# Mutating a nanobody against a thioredoxin domain-containing protein

The target is a thioredoxin domain-containing protein from Ignavigranum ruoffiae.

Target sequence: MDIIILGPVSQACMKLEQAIVKTVVKLGIDAHIMHNMDESEQRKYEELEPPILLINNQVVCSGHVPDQTEIESLLQEHVE

Starting nanobody, numbered sequentially along the chain: QVQLVESGGGLVQAGGSLRLSCAASGRIDDIDFVGWFRQAPGKEREFVAAIGWEFDLTYYADSVKGRFTISRDNAKNTVYLQMNSLKPEDTAVYYCAADLEDNPDTSGFSPDYWGQGTQVTVSS

Predicted complex (target, then binder):
């Protein structure tokens, strides 16, 4: 499972990354987690507001930090 | 409640180093991250670096990346900022701040608790 938080160093992006790591550890998911701060990558999604959460190269949410229950659901939907 | 006590500020020559410390006490179990912010005279407070409280995820402002290192000593509930290759533009009051897991404000850097600040002065 590849997880990307796309956005600048911000409180929202930091909180999202912390919540993702905590949930991956809790659920025992084998995941590669990356915070991508590249502005050129962000421009590909210019209609979306950071943080942009991608799971296996699919945007699953943007513009807010999902709560723990939503994060668990999103991750479990992509477990294979 | 969380209390944050900074130390380690001072006067240093350009190219020099300082290590700042931030000791956390009180209800620290709910802390999400601890960070350092700075404010130069006549400027807005700006983010410097942060570290996750449970996991060692680190974050740096571009202006300090490669020069500053944030770390944590869990036994002492203390966060450190090692500042190397200091420049006159690093002169500021440095604040330790803690953000809780349940802080709903994600629209900016709005940590829940702040220390009193420590002065860092870098002379040319």
């Amino acid at each position: 499972m590849d997880i990307i938080i796309l956005g600048p160093v911000s409180q929202a992006c930091m909180k999202l990354e912390q919540a993702i790591v905590k949930t991956v550890v809790k659920l025992g998911i084998d995941a590669h987690i990356m915070h991508n701060m590249d502005e050129s990558e962000q421009r590909k999604y210019e209609e979306l507001e950071p943080p942009i959460l991608l799971i296996n190269n699919q945007v699953v949410c943007s513009g807010h930090v999902p709560d723990q229950t939503e994060i668990e659901s999103l991750l479990q939907e992509h477990v294979e | 409640q969380v209390q944050l006590v900074e130390s380690g500020g001072g006067l240093v020559q350009a190219g020099g180093s300082l290590r700042l410390s931030c000791a956390a006490s009180g209800r620290i179990d709910d802390i999400d991250f601890v960070g350092w912010f700075r404010q130069a005279p006549g400027k807005e407070r700006e983010f410097v670096a942060a570290i996750g409280w449970e996991f060692d995820l680190t974050y740096y402002a571009d202006s300090v990346k490669g020069r500053f290192t944030i770390s944590r000593d869990n036994a002492k509930n203390t966060v450190y900022l090692q500042m190397n290759s200091l420049k006159p533009e690093d002169t500021a009051v440095y604040y330790c701040a803690a953000d809780l897991e349940d802080n709903p404000d994600t629209s900016g850097f709005s940590p829940d608790y702040w220390g009193q600040g420590t002065q860092v002065t870098v002379s040319s």

All structures and outcomes below are computed predictions, plausible but untested by experiment.

Mutant 1. D99Q/F109N changes two residues in the nanobody's CDR3. D99 hydrogen-bonds to target Q11 and forms a salt bridge with target K15, while F109 rests against target S10, Q11 and M14. Once the pair is introduced, the predicted interaction weakens, and the starting design remains the incumbent. The mutant cannot be placed reliably on the target, but losing the charge, the aromatic ring or both is a plausible cause.

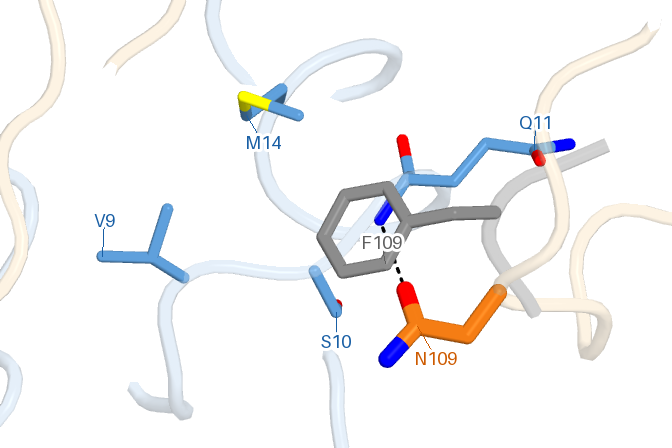
F109N beside target V9, S10, Q11 and M14, with the old side chain gray, the new one orange and target residues blue. Dashes in these pictures mark polar contacts in a single prediction; a bond that most other predictions lack is treated as absent in the text.

Mutant 2. A50Y/G52L/E101Y enlarges A50, which touches target M14, and G52, which grazes target Q18, and replaces E101, the salt-bridge partner of target K22. The computed result is weaker binding, with no dependable pose. The two CDR2 positions may lack room for bulky side chains, and tyrosine cannot replace glutamate's charge.

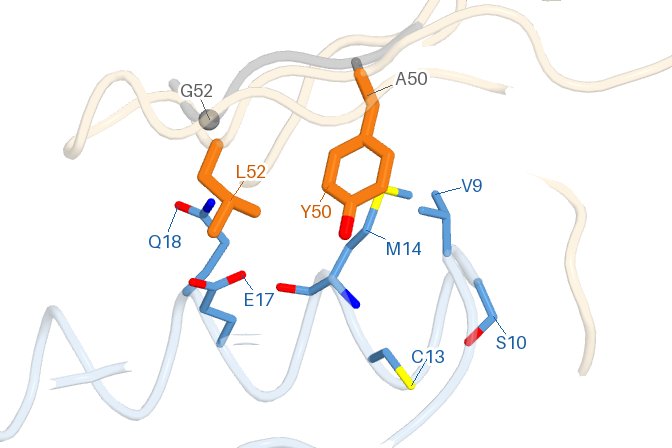
A50Y/G52L overlaid on the incumbent's pose, with target V9, S10, C13, M14, E17 and Q18.

Mutant 3. F33L/L57F/S110G alters all three CDRs. F33 lies against target Q11 and M14, L57 covers target E17, Q18 and V21, and S110 makes a backbone hydrogen bond to target Q11. After these mutations, the binder is predicted to hold on far more loosely than the incumbent. Its placement is uncertain. Exchanging flat rings and branched chains may spoil the fit, and glycine may loosen CDR3.

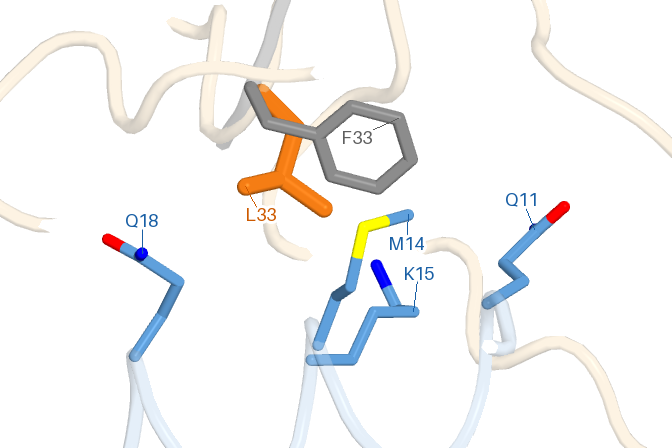
F33L overlaid on the incumbent's pose, with target Q11, M14, K15 and Q18.

Mutant 4. A50I/L57P/T106F replaces A50 beside target M14, L57 on the target helix, and T106, which nestles against target A12, K15 and V65. The prediction is greatly reduced binding, and no trustworthy pose emerges. Proline may distort the CDR2 backbone, while the two larger side chains could crowd the interface.

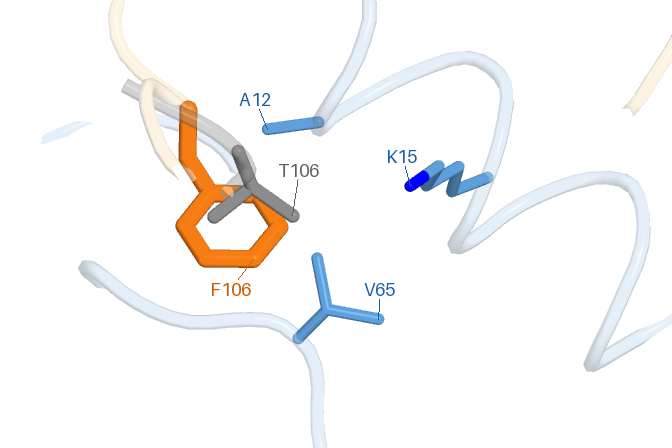
T106F with target A12, K15 and V65.

Mutant 5. D99E/D105N/S110N changes three residues that hydrogen-bond to target Q11, the last two through the backbone. Introducing them decreases predicted affinity and leaves the binding geometry unresolved. Glutamate keeps the charge that pairs with target K15, but its extra carbon may misplace it. The other two mutations could also contribute.

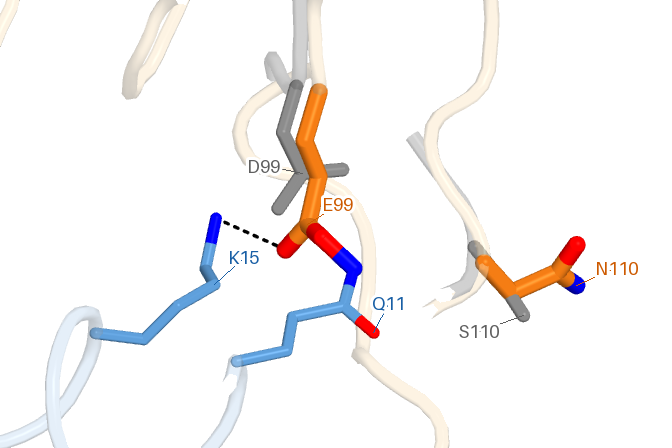
D99E/S110N with target Q11 and K15.

Mutant 6. S107V/F109W replaces S107, which has no lasting target contact, and F109, the ring against target S10, Q11 and M14. The pair gives a better predicted binder and becomes the incumbent. W109 keeps those three contacts and also reaches target V9, while V107 makes no steady contact. The larger ring probably buries more nonpolar surface, although valine could help indirectly by shaping the loop.

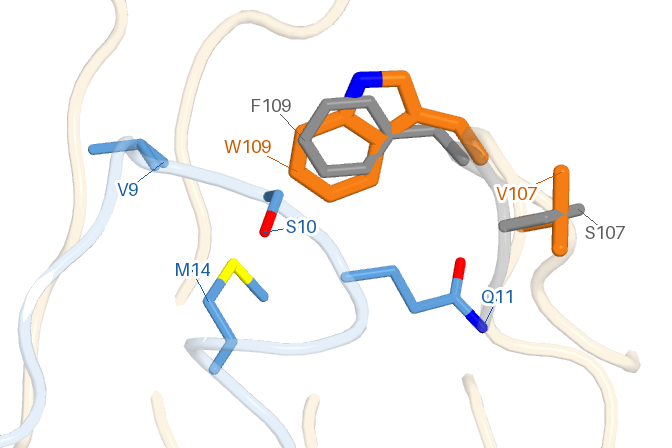
S107V/F109W with target V9, S10, Q11 and M14.

Mutant 7. L57I/D102R reshapes the side chain over target E17, Q18 and V21 and reverses the charge of D102, which has no stable target partner. With both in place, the modelled interaction weakens sharply. I57 touches the same three residues, and R102 brushes target K15. Elsewhere, binder F47 leaves target M14 and binder F33 shifts toward target K15 and Q18. Repulsion between arginine and lysine is possible, but the contacts do not explain so large a loss.

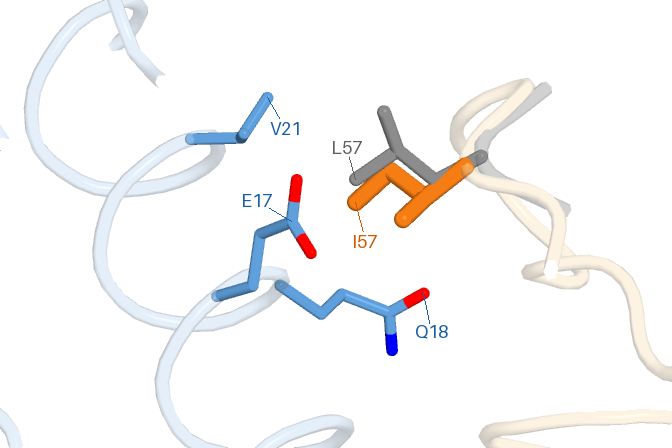
L57I with target E17, Q18 and V21.

Mutant 8. Y59S/D99H/N103W replaces Y59, which leans on target M14 and hydrogen-bonds to target E17 and Q18, along with D99, bonded to target Q11 and K15, and N103, which skims that pair. Much weaker binding is computed. S59 hardly reaches the target, H99 keeps the hydrogen bond but loses the salt bridge, and W103 only grazes target K15. The missing tyrosine contacts and charge pair are the likely costs.

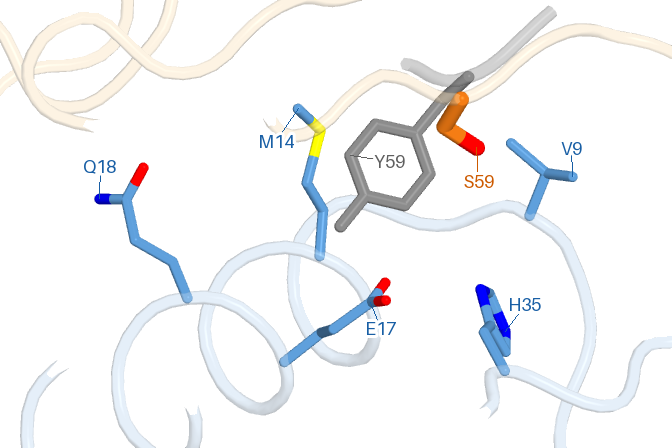
Y59S with target V9, M14, E17, Q18 and H35.

Mutant 9. I28T/L57I/P111L revisits L57 on the target helix, together with I28, which has no steady target contact, and P111, which just reaches target Q11. The binder is now expected to hold on more tightly than the incumbent, so all three are carried forward. L111 settles against target Q11, and new backbone hydrogen bonds join binder T106 to target A12 and binder W109 to target Q11. I57 loses contact with target Q18. Better seating of CDR3 may explain the gain, though no mutation is tested alone.

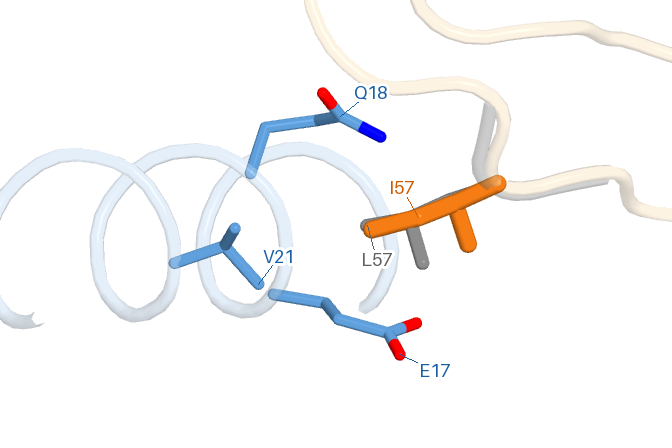
L57I with target E17, Q18 and V21.

Mutant 10. D102R/P104T/S110N changes two residues without persistent target contacts, plus S110 with its backbone bond to target Q11. The prediction is enhanced binding, making this the incumbent. N110 keeps the bond, and R102 and T104 form no lasting contacts. Binder D32 gains hydrogen bonds to target Q18 and binder F33 meets target K15, although binder F47 and W109 leave target M14. The benefit therefore seems indirect. D102R and S110N both appeared in losing mutants, a reminder that a combination's result need not apply to each member.

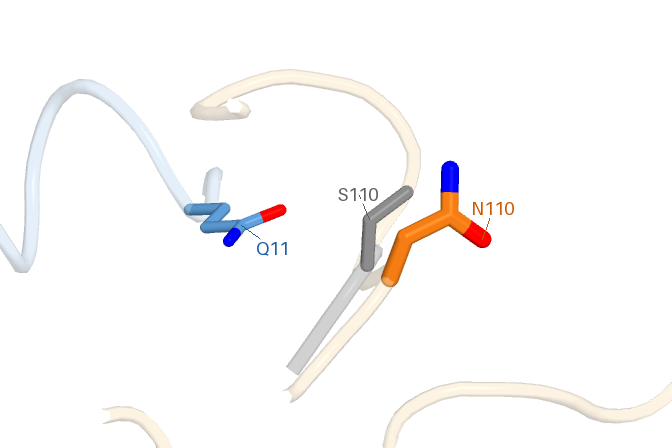
S110N with target Q11.

Mutant 11. I51G/Y59A/D99N replaces I51, at the edge of target M14, the salt-bridging D99, and Y59, which now touches target V9, C13, M14 and H35 and hydrogen-bonds to target C13, E17 and H35. Introducing them greatly decreases predicted affinity. No reliable pose is found, but alanine cannot reproduce tyrosine's network and asparagine has no charge to offer target K15, so either could be responsible.

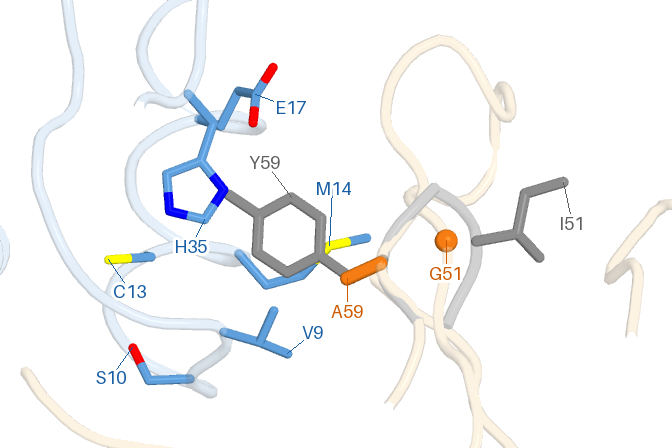
I51G/Y59A overlaid on the incumbent's pose, with target V9, S10, C13, M14, E17 and H35.

Mutant 12. I57L/T106Y/G108D alters I57, now against target M14, E17, Q18 and V21; T106, against target A12, K15 and V65; and G108, which skims target Q11. The result is a worse predicted binder. L57 retains only target E17, and D108 adds little. Y106 gains a hydrogen bond to the backbone of target V65 but loses the backbone bond to target A12, suggesting that its bulk displaces the loop.

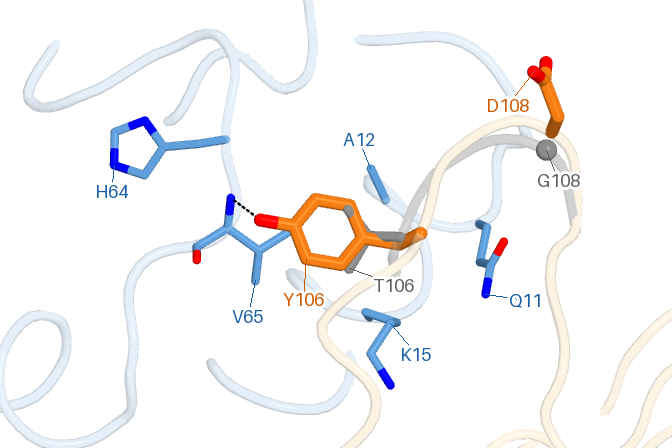
T106Y/G108D with target Q11, A12, K15, H64 and V65.

Mutant 13. I57M/D99F replaces the same helix-facing isoleucine and the aspartate bonded to target Q11 and K15. Once both are introduced, the predicted interaction weakens greatly. M57 loses target M14, while F99 touches both of aspartate's partners but bonds to neither. Nonpolar contact is probably a poor substitute for a hydrogen bond and a salt bridge here.

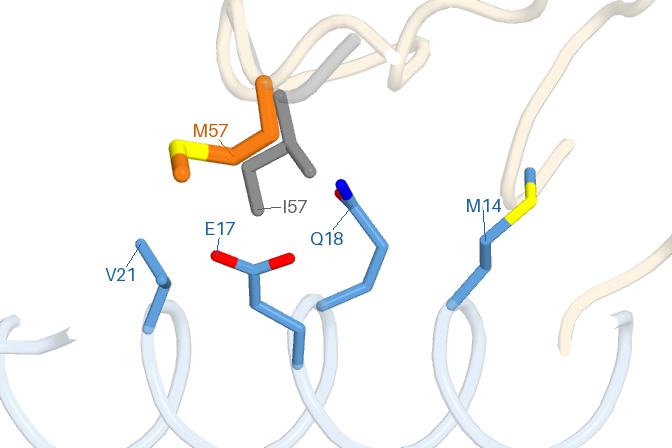
I57M with target M14, E17, Q18 and V21.

Mutant 14. F33V/G52T shrinks F33, which lies against target M14 and K15, and adds a side chain at G52, close to target M14 and Q18. Computed binding is far weaker. V33 keeps only target M14. T52 touches both neighbors and hydrogen-bonds to target Q18, but binder D32 loses its packing and backbone bond there. The added contacts may displace more valuable CDR1 interactions.

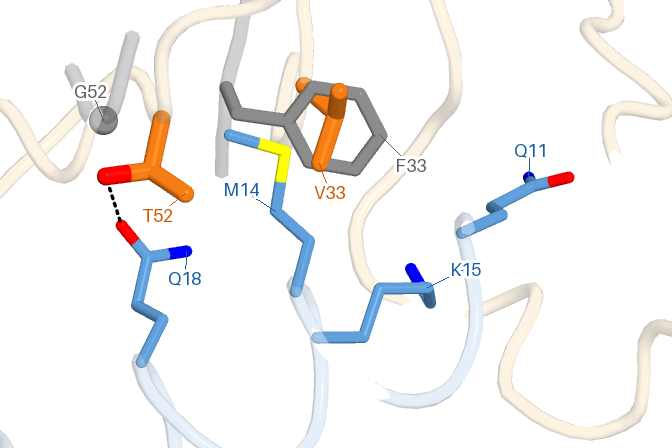
F33V/G52T with target Q11, M14, K15 and Q18.

Mutant 15. F55Y/T106S/W109F changes F55, on target V21, K22 and V25; T106, on target A12, K15 and V65; and W109, on target V9, S10 and Q11. Afterward, the modelled binder holds on far more loosely than the incumbent. Y55 keeps the same partners, S106 gives up threonine's contacts for target Q11, and F109 trades target V9 for M14. Losing threonine's methyl group and the larger ring may unseat CDR3.

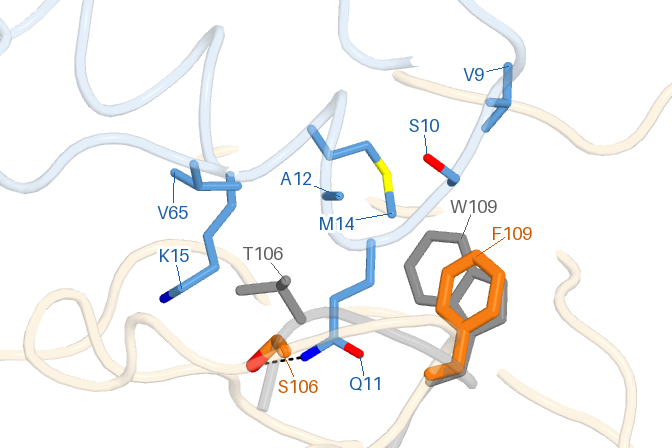
T106S/W109F with target V9, S10, Q11, A12, M14, K15 and V65.

Mutant 16. I51L/G52S changes two residues that lightly touch target M14, with G52 also near target Q18. The prediction is reduced binding. L51 makes no steady contact. S52 hydrogen-bonds to target Q18, but binder D32 loses both of its hydrogen bonds to that residue. As with threonine, a hydroxyl here may compete with CDR1 for the same partner.

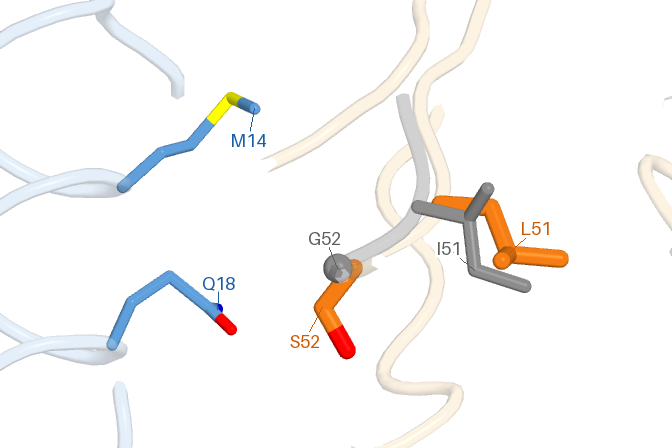
I51L/G52S with target M14 and Q18.

The best design is mutant 10, which carries I28T/L57I/D102R/P104T/S107V/F109W/S110N/P111L. It is predicted to bind far better than the starting nanobody, and its interface is modelled with confidence.

Final sequence: QVQLVESGGGLVQAGGSLRLSCAASGRTDDIDFVGWFRQAPGKEREFVAAIGWEFDITYYADSVKGRFTISRDNAKNTVYLQMNSLKPEDTAVYYCAADLERNTDTVGWNLDYWGQGTQVTVSS

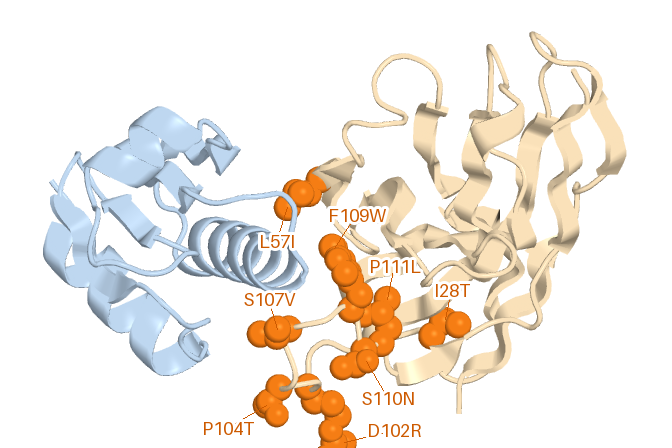
The final complex, with the target pale blue, the binder pale orange and side chains that differ from the start as orange spheres.

Because mutations always came in groups, preferences at single positions are inferences. The predictions favor a binder that covers the target helix from Q11 to V25. Its charged anchors are D32 and D99 for target K15, and E101 for target K22. Its packing comes from aromatic F33, F47 and F55, aliphatic I57, and Y59, which supplies both a ring and a hydroxyl. In CDR3, the predictions favor a small branched threonine at 106, a broad tryptophan at 109, leucine at 111, and a backbone positioned to hydrogen-bond to target Q11, A12 and K15.

The predictions argue against replacing binder D99, shrinking F33 or Y59, making T106 larger or smaller, putting proline at 57, and enlarging A50 or G52, even when the new side chain offers an extra hydrogen bond.